Scientist: The target is a DUF1841 family protein from bacteria. Residues are numbered straight along each chain.
Target sequence: MEKYDPTIAPDPVEWLELDEQERVDMAVTYHEAAKIKLPNVTLHAVVHVVVENQIAEGLQSTVRAMERLVVKDRLSRHDALHAIGSVVSEHMVAAMKTTDSNYASTAQARYDTAVDRLTAKKWKRLYG
Starting nanobody: EVQLVESGGGLVQAGGSLRLSCVASGIGYSPYLTAWYRQPPGNERDWVATILGDITNYADSVKGRFTVSRDNAKNTLYLQMNSLEPEDTATYYCWDMSRFIWGQGTLVTVSS

Predicted structure:
Amino acid sequence: MEKYDPTIAPDPVEWLELDEQERVDMAVTYHEAAKIKLPNVTLHAVVHVVVENQIAEGLQSTVRAMERLVVKDRLSRHDALHAIGSVVSEHMVAAMKTTDSNYASTAQARYDTAVDRLTAKKWKRLYG
Amino acid sequence: EVQLVESGGGLVQAGGSLRLSCVASGIGYSPYLTAWYRQPPGNERDWVATILGDITNYADSVKGRFTVSRDNAKNTLYLQMNSLEPEDTATYYCWDMSRFIWGQGTLVTVSS
């Protein structure tokens, strides 16, 4: 694939054949070309790539959430990526807390639950 | 089908150094968000360090002694451990934070 466009689901085979650094570079290129001002464009692009990887790899909580947010909640695909990405971002922050010795052992279950309960209304209320 | 494999553990004297490796394998798999954790005998897994691309962060207990790095050509993450103390004795794991994938672990024993 020649470029990343978050409004269109990438073909999973083509996406997974790229090295992850290439995926990040393509997502950075998209955000820079779209003149989106971000405090850290690389971290934002990484969040996009994490969500896109999960979809392409078939992580069921994320696949269900994407379908629900776009079809039922009527978000654009790009906004749905951001909604799921907000849960990714919270997971990354929580994983770095030195006082939470149990986080890593429960992280996947907590992530899946948060993504499964995500709605456009909840996302806009919490982050919007 | 993707996996992480740690190696490089062993017995080392206090004050010594050891370099751990975490090799990522799988088509297109070169994880960008990874962490090192350690599990002391009889205890929970504790966070050691995180690498997110070029950004690194460390637990206070290892700052200045441990360094994480990445070799993209070898698809390998490293944990360089210097000035080892008996309290650093643990099984060390690498963790892909975005996929929730753990390696099998490598044992480090630091003797006094």

Colleague: Every structure and every effect on binding discussed here is computed: a prediction model's reasonable guess, presumably, and not a laboratory measurement.

Scientist: The first design changes two neighbors in the nanobody's third binding loop, CDR3: arginine 99 to histidine and phenylalanine 100 to arginine. What happens?

Colleague: Predicted affinity is far lower, so the starting design stays the baseline. There, the binder's Arg99 forms salt bridges with the target's Glu20 and Glu57, despite having the target's Arg23 nearby, and Phe100 packs against His91, Ala107, Gln108 and Tyr111. With both swaps, the model finds no placement it trusts. Losing a full positive charge beside two acids and an aromatic ring from a largely nonpolar patch could each hurt; the pair can't be separated here.

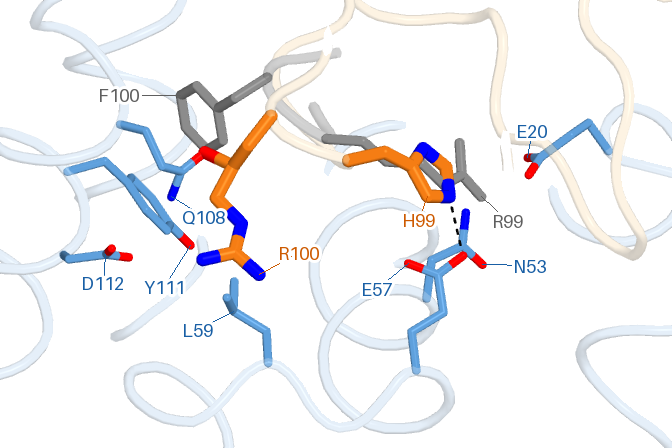
Close-up of arginine 99 to histidine and phenylalanine 100 to arginine, with old side chains gray, new ones orange and target residues blue, including Glu20, Glu57, Gln108 and Tyr111. Only one of the repeated predictions is pictured each time, with dashes for its possible hydrogen bonds; the text counts only contacts that most of the models share.

Scientist: Next come two CDR1 swaps, glycine 28 to isoleucine and leucine 33 to valine. Gly28 bonds through its backbone to the target's Arg23, while Leu33 packs on Val46 and Met92.

Colleague: The calculation sees little difference, and neither swap is kept. Ile28 gives up the bond to Arg23 and rests on Asp19 instead. Val33 keeps Met92 but loses Val46. Elsewhere, Tyr32 and Tyr37 each lose a hydrogen bond while Leu52 gains packing on Met92 and Met96. Gains and losses may roughly cancel.

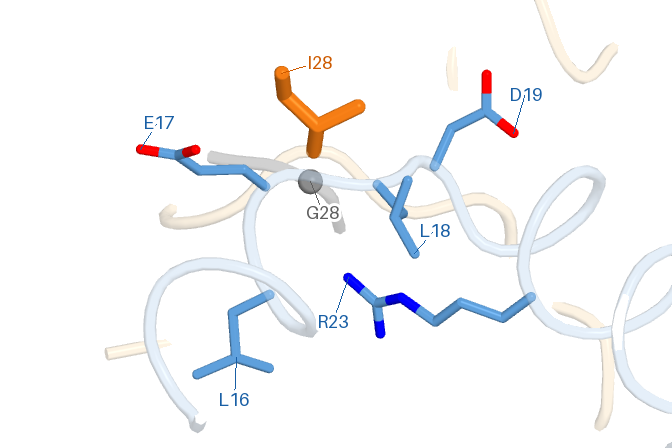
Close-up of glycine 28 to isoleucine, with target residues Leu16, Glu17, Leu18, Asp19 and Arg23.

Scientist: What about serine 98 to glycine, alone, in CDR3? Ser98 packs on the target's Val50, and its backbone hydrogen-bonds to Gln54.

Colleague: This design outperforms the baseline in silico, so Gly98 is carried forward. The backbone bond to Gln54 survives, though the packing on Val50 goes, as does Trp95's packing on Ala104. Lost contacts don't explain a gain. One possible reason is that glycine removes a polar hydroxyl from beside a nonpolar valine.

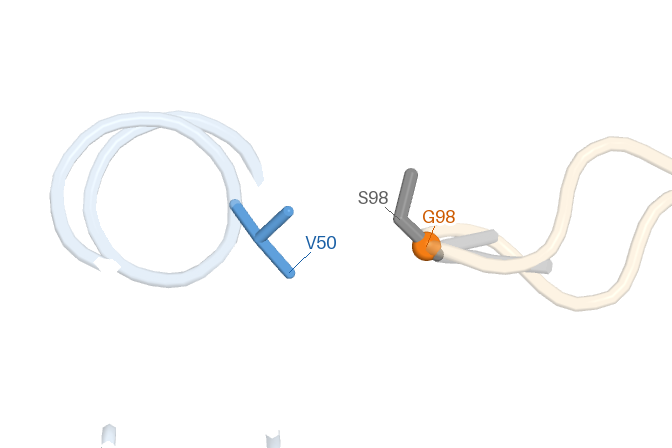
Close-up of serine 98 to glycine, with target residue Val50.

Scientist: On that baseline, three swaps arrive together: glycine 28 to leucine, serine 30 to threonine and arginine 99 to tyrosine.

Colleague: Predicted binding is much weaker, and the baseline stands. No reliable pose emerges for the triple variant, so there are no new contacts to read. What is at stake is Gly28's backbone bond to Arg23, the hydrogen bond from Ser30's side chain to the backbone of Glu20, and Arg99's salt bridges to Glu20 and Glu57. Tyrosine can't replace that positive charge, which is a likely part of the problem, but the swaps came as a set.

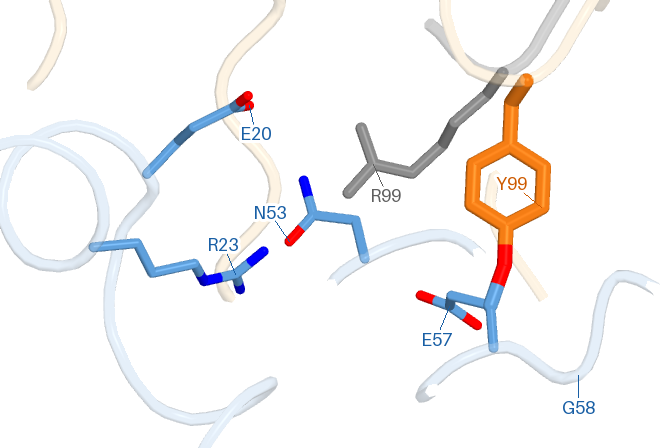
Close-up of arginine 99 to tyrosine, with target residues Glu20, Arg23, Asn53, Glu57 and Gly58.

Scientist: And serine 30 to asparagine, isoleucine 55 to valine and arginine 99 to asparagine? Ile55 sits in CDR2, with only slight contact to the target's Asn40.

Colleague: Strongly disfavored by the calculation; nothing is kept. Once again the model can't place the variant with confidence. Asparagine is polar but uncharged, so the loss of Arg99's partnership with the two glutamates is a plausible cause. This design alone can't say whether Asn30 or Val55 contributes.

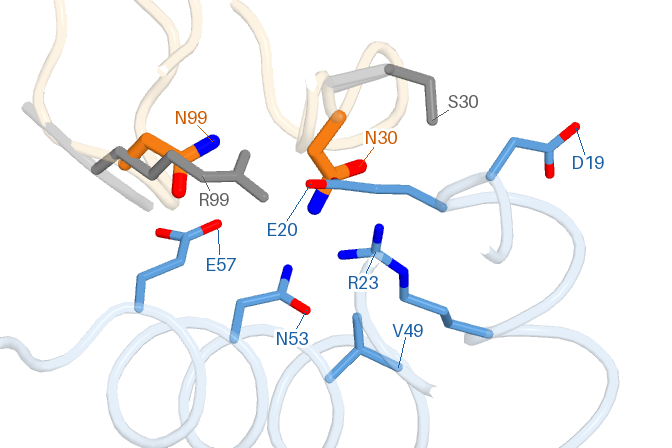
Close-up of serine 30 to asparagine and arginine 99 to asparagine, the variant laid onto the earlier design's pose, with target residues including Asp19, Glu20, Asn53 and Glu57.

Scientist: Now tyrosine 32 to leucine in CDR1, with isoleucine 55 to arginine in CDR2. Tyr32 packs on the target's Gln21, Val24 and Val46, and its backbone bonds to Glu20.

Colleague: Predicted affinity is higher, and both swaps join the baseline. Leu32 gives up the backbone bond and the contact with Gln21, but it keeps Val24 and Val46 and adds packing on Val49 and Glu20. Arg55 lightly touches Asn40 and Leu43. Around them, Gly28 trades its bond to Arg23 for a backbone-to-backbone bond with Glu20, and Ser30 loses its own bond there. An aliphatic side chain plausibly suits the valines, though Arg55 may share the credit.

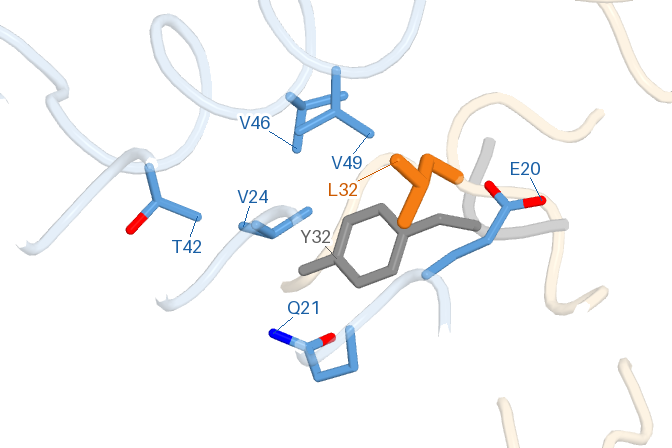
Close-up of tyrosine 32 to leucine, with target residues including Glu20, Val24, Val46 and Val49.

Scientist: Tyrosine 29 to phenylalanine, then. It only removes a hydroxyl, from a CDR1 residue that grazes the target's Glu20.

Colleague: It underperforms in silico, so Tyr29 stays. Phe29 grazes Glu20 much as before. Gly28 regains a bond to Arg23, while Leu33 loses packing on Val50 and Met97 loses packing on His91. The missing hydroxyl is the only chemical change, yet the contacts at position 29 don't show why it matters.

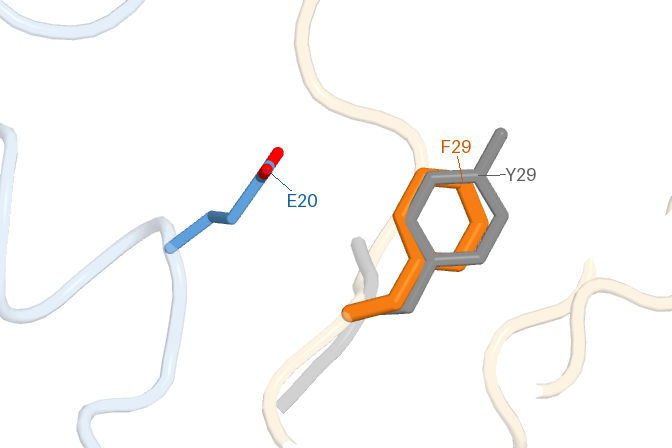
Close-up of tyrosine 29 to phenylalanine, with target residue Glu20.

Scientist: The next design combines glycine 28 to serine, serine 30 to arginine and glycine 98 to lysine.

Colleague: Predicted affinity falls sharply, and the baseline is unchanged. In the baseline, Gly28 shares a backbone bond with Glu20, Ser30 just reaches that same glutamate, and Gly98 bonds through its backbone to Gln54. The model offers no dependable pose for the variant. Lysine would bring a long, charged chain to a spot where glycine fits well, which may be costly, but no single swap can be blamed.

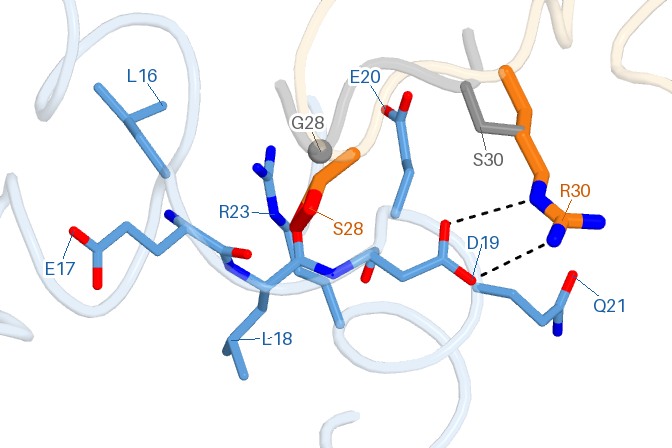
Close-up of glycine 28 to serine and serine 30 to arginine, with target residues including Glu17, Asp19, Glu20 and Arg23.

Scientist: Arginine 55 to isoleucine undoes an earlier swap, and here it is paired with glycine 98 to histidine.

Colleague: The pair is disfavored by the calculation, and Arg55 and Gly98 remain. His98 looks busier than glycine: it packs on Val50, hydrogen-bonds to Asn53 and keeps the backbone bond to Gln54. Ile55 retains only light contact with Asn40. Meanwhile Leu32 loses Val49, Glu44 loses Ser101 and Trp95 loses His91. Perhaps the bulkier residue at 98 costs more nearby than it earns, but losing Arg55 could matter too.

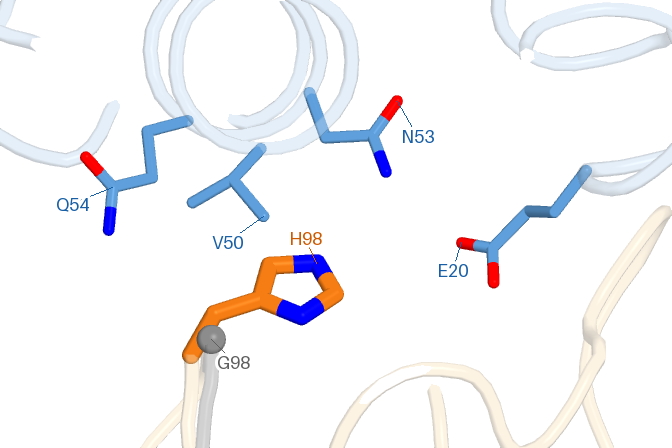
Close-up of glycine 98 to histidine, with target residues Glu20, Val50, Asn53 and Gln54.

Scientist: Leucine 52 to isoleucine is a single CDR2 swap. Leu52 packs on the target's Met92.

Colleague: Predicted binding barely moves, so leucine stays for now. Ile52 packs on the same methionine. The two side chains are equally greasy and the same size, differing only in branching, so a near tie is unsurprising.

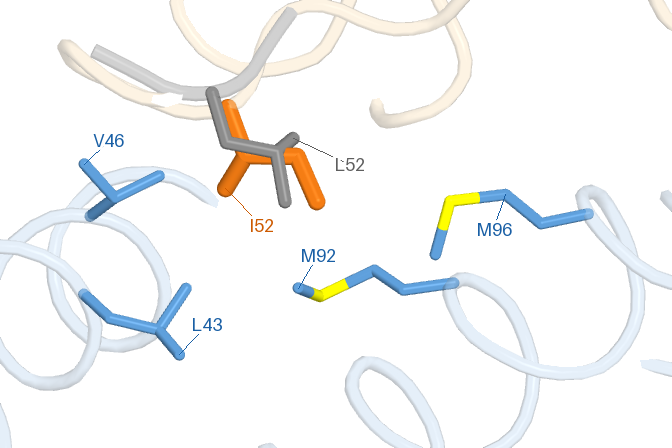
Close-up of leucine 52 to isoleucine, with target residues Leu43, Val46, Met92 and Met96.

Scientist: That same swap returns with two others: serine 30 to asparagine, leucine 32 to isoleucine and leucine 52 to isoleucine.

Colleague: Together they are favored by the calculation, and all three enter the baseline. Asn30 makes light contact with Asp19, Glu20 and Gln21. Ile32 keeps Leu32's packing on Glu20, Val24, Val46 and Val49. Ile52 holds Met92 and adds Val46. Nearby, Ile27 now packs on Glu17 and Arg99 on Asn53. Branched, nonpolar side chains may suit this valine-lined surface, but the gain belongs to the set.

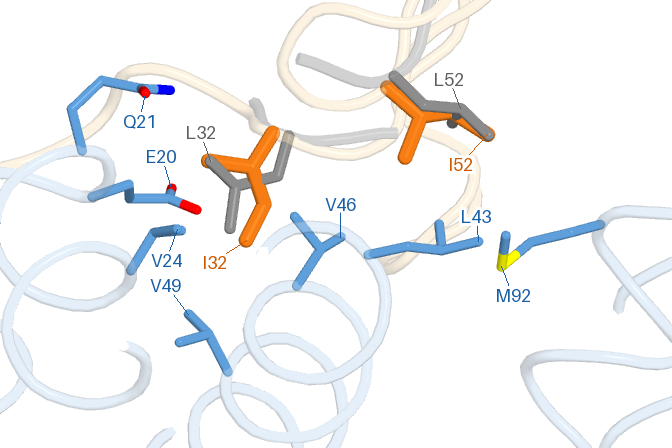
Close-up of leucine 32 to isoleucine and leucine 52 to isoleucine, with target residues including Val24, Val46, Val49 and Met92.

Scientist: What does isoleucine 52 to threonine do, putting a hydroxyl among those nonpolar neighbors?

Colleague: Predicted affinity is about level with the baseline, which keeps Ile52. Thr52 still packs on Val46 and Met92 and also reaches Leu43, while Ile27 and Arg99 lose their packing on Glu17 and Asn53. Threonine retains a methyl group, which may be enough to preserve the nonpolar contact.

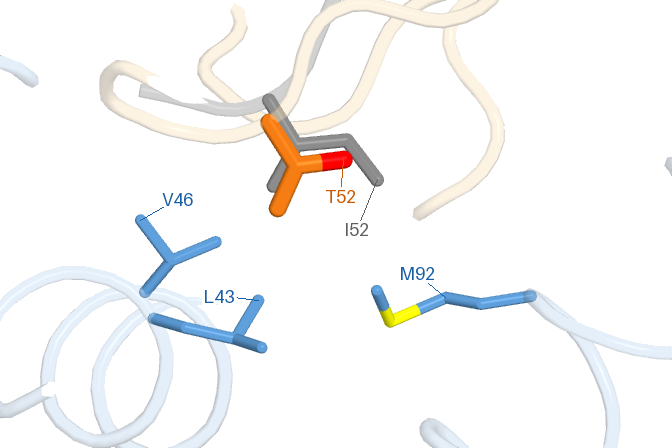
Close-up of isoleucine 52 to threonine, with target residues Leu43, Val46 and Met92.

Scientist: Then glycine 28 to glutamine, along with asparagine 57 to aspartate. Asn57 is a CDR2 residue packed on the target's Met96.

Colleague: Predicted binding is weaker, and neither swap is adopted. Gln28 packs on Glu17 and Leu18 but loses glycine's backbone bond with Glu20. Asp57 still packs on Met96. New hydrogen bonds appear from Asn30 to Asp19 and from Arg70 to Gln21, yet Ile32 lets go of Val46 and Arg99 of Asn53. A negative charge against nonpolar Met96 might be unhelpful, as might the lost backbone bond; the design doesn't tell them apart.

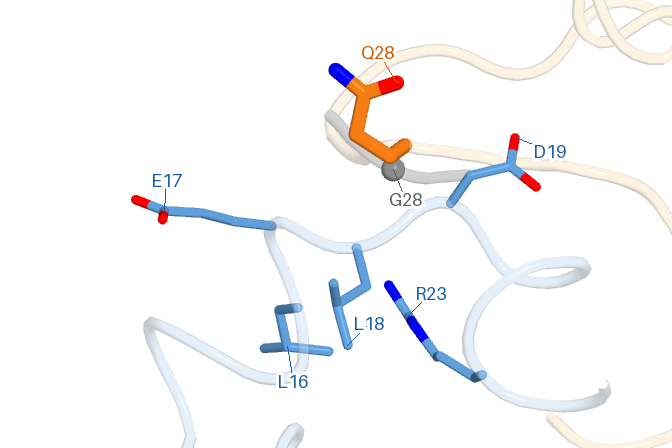
Close-up of glycine 28 to glutamine, with target residues Leu16, Glu17, Leu18, Asp19 and Arg23.

Scientist: Phenylalanine 100 to glutamine tests that CDR3 position by itself.

Colleague: Predicted affinity collapses, and Phe100 stays. The baseline's ring packs on His91, Ala107, Gln108 and Tyr111; with glutamine, the model no longer settles on a trustworthy pose. Since nothing else changed, the drop traces to this residue. The likely reason is that a polar, non-aromatic chain can't replace the ring's nonpolar packing.

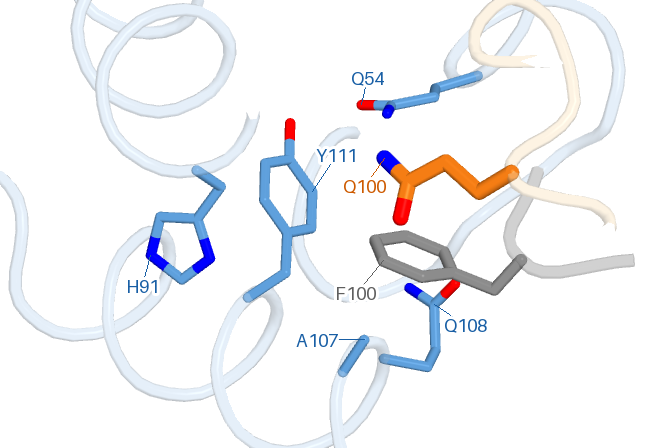
Close-up of phenylalanine 100 to glutamine, with target residues including His91, Ala107, Gln108 and Tyr111.

Scientist: Both glycines change next: glycine 28 to proline and glycine 98 to aspartate.

Colleague: The design is heavily disfavored by the calculation, so both glycines remain. This variant does have a readable pose, and it even gains contacts. Pro28 packs on Glu17, Leu18 and Asp19; Asp98 packs on Val50 and hydrogen-bonds to Asn53 and Gln54. Against that, the backbone bond between Gly28 and Glu20 disappears, and Leu33 loses Val50. The contacts don't account for so large a drop, and the two swaps can't be untangled.

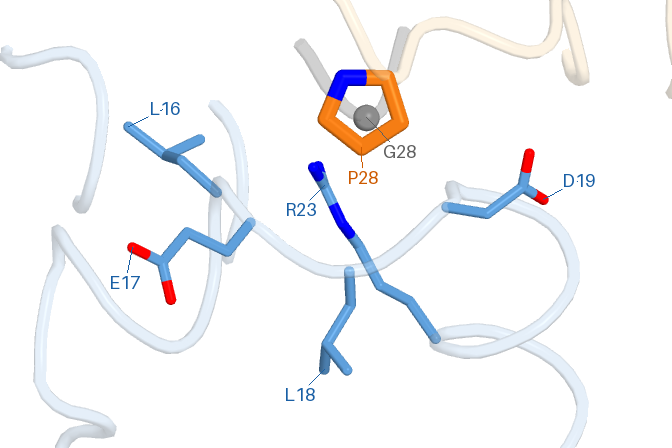
Close-up of glycine 28 to proline, with target residues Leu16, Glu17, Leu18, Asp19 and Arg23.

Scientist: Arginine 99 to histidine appeared in the first design with a partner. What happens when it stands alone?

Colleague: Predicted binding is far weaker, and Arg99 is retained. His99 keeps a hydrogen bond to Glu57, but the salt bridges to Glu20 and Glu57 are gone, along with the packing on Asn53 and Glu57. Gly28's bond with Glu20 also vanishes. Histidine is mostly uncharged at neutral pH, so it probably makes a poor stand-in for arginine between two acids.

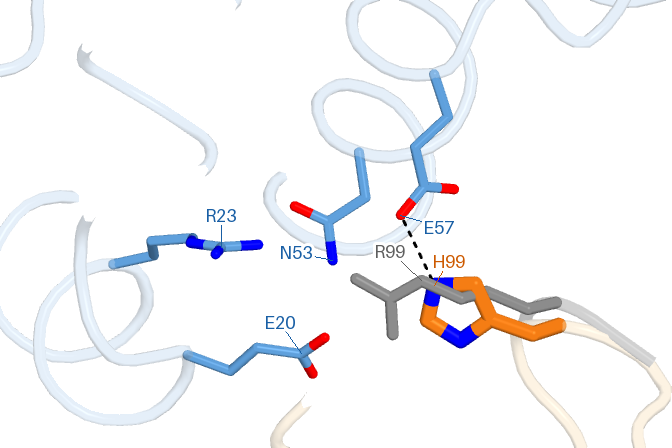
Close-up of arginine 99 to histidine, with target residues Glu20, Arg23, Asn53 and Glu57.

Scientist: Asparagine 30 to serine restores the original residue in CDR1. Does that matter?

Colleague: Hardly, by the calculation; Asn30 stays in the baseline. Ser30 hydrogen-bonds to Asp19 and to the backbone of Glu20, and its own backbone bonds to Glu20 and Gln21, whereas Asn30 touches these residues only lightly. Arg99 loses its packing on Asn53. The extra bonds bring no predicted gain, perhaps because they replace bonds to water.

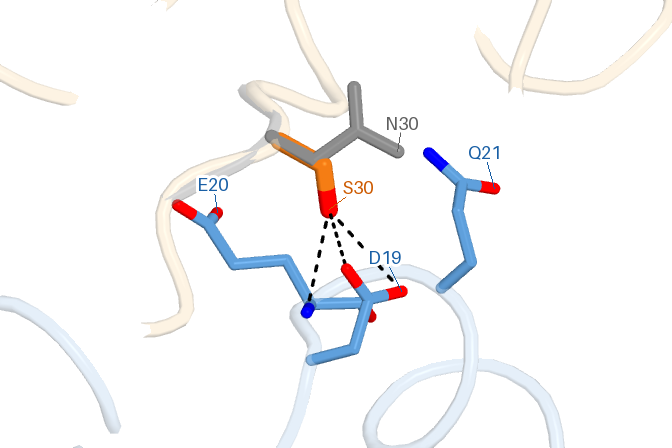
Close-up of asparagine 30 to serine, with target residues Asp19, Glu20 and Gln21.

Scientist: How about leucine 33 to proline? In the baseline, Leu33 packs on the target's Val50 and Met92.

Colleague: It comes out roughly even in silico, and leucine is kept. Pro33 holds Val50 and swaps Met92 for Val46. Asn72 gains a hydrogen bond to Gln21, but Ile32 loses Val49 and Met97 loses its packing on His91. Proline is also nonpolar, which may be why the position tolerates it.

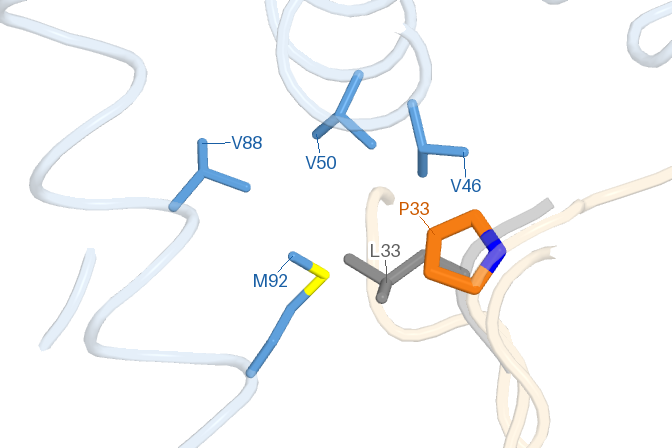
Close-up of leucine 33 to proline, with target residues Val46, Val50, Val88 and Met92.

Scientist: One more triple: proline 31 to leucine, isoleucine 32 to glycine and phenylalanine 100 to serine. Pro31 only brushes Glu20.

Colleague: Predicted affinity is far lower, and the baseline holds. The model gives no credible pose. Glycine removes the side chain that packs on Glu20, Val24, Val46 and Val49, and serine removes the ring at 100. Losing that much nonpolar surface is a plausible cause, although Leu31 can't be excluded.

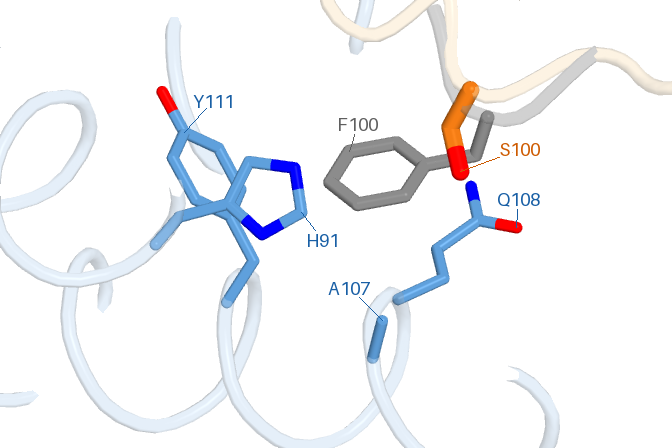
Close-up of phenylalanine 100 to serine, the variant laid onto the earlier design's pose, with target residues His91, Ala107, Gln108 and Tyr111.

Scientist: So which design finishes on top, and how does it differ from the start?

Colleague: The best is the one carrying serine 30 to asparagine, tyrosine 32 to isoleucine, leucine 52 to isoleucine, isoleucine 55 to arginine and serine 98 to glycine. Its predicted affinity is far higher than the starting design's, and its modelled interface is confident.
Final nanobody: EVQLVESGGGLVQAGGSLRLSCVASGIGYNPILTAWYRQPPGNERDWVATIIGDRTNYADSVKGRFTVSRDNAKNTLYLQMNSLEPEDTATYYCWDMGRFIWGQGTLVTVSS

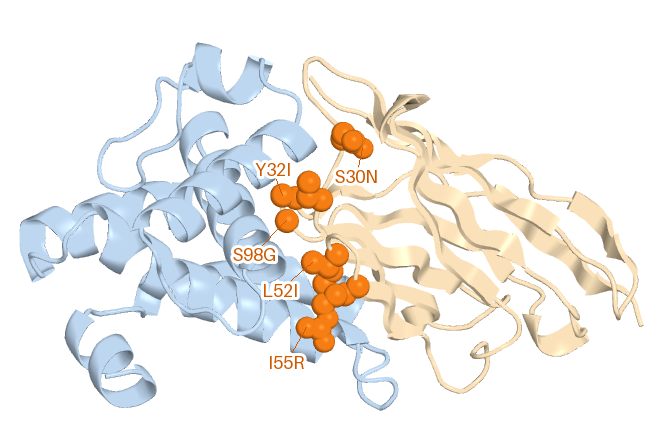
The whole final complex, with the target pale blue, the binder pale orange and the side chains that differ from the start shown as orange spheres.

Scientist: What does this target want from a binder, then?

Colleague: The predictions favor two CDR3 anchors above all. Position 99 wants arginine, to face the target's Glu20 and Glu57; histidine alone is far worse, and designs with tyrosine or asparagine there fare just as badly. Position 100 wants phenylalanine against His91, Ala107, Gln108 and Tyr111. Glutamine alone fails there, and the designs with arginine or serine fail too.

Position 98 favors glycine. It beats serine directly, while lysine, histidine and aspartate appear only in losing combinations.

In CDR1, position 32 seems to want a mid-sized aliphatic residue against Val24, Val46 and Val49. Leucine and then isoleucine arrive in winning sets, but neither is tested alone. Positions 33 and 52 are more forgiving: leucine or proline serves at 33, and leucine, isoleucine or threonine at 52. At 30, serine and asparagine are nearly equal. Tyrosine is preferred to phenylalanine at 29, for reasons the contacts leave open.

Scientist: And what should a designer avoid?

Colleague: Going by the predictions, avoid giving up the charge at 99 or the aromatic ring at 100. Be wary of replacing Gly28: no replacement improves on it, though every one was tested alongside another swap. The value of Arg55 and the cost of aspartate at 57 are likewise unsettled. And don't judge a design by new contacts alone, because several variants gain them and are still predicted to bind more weakly.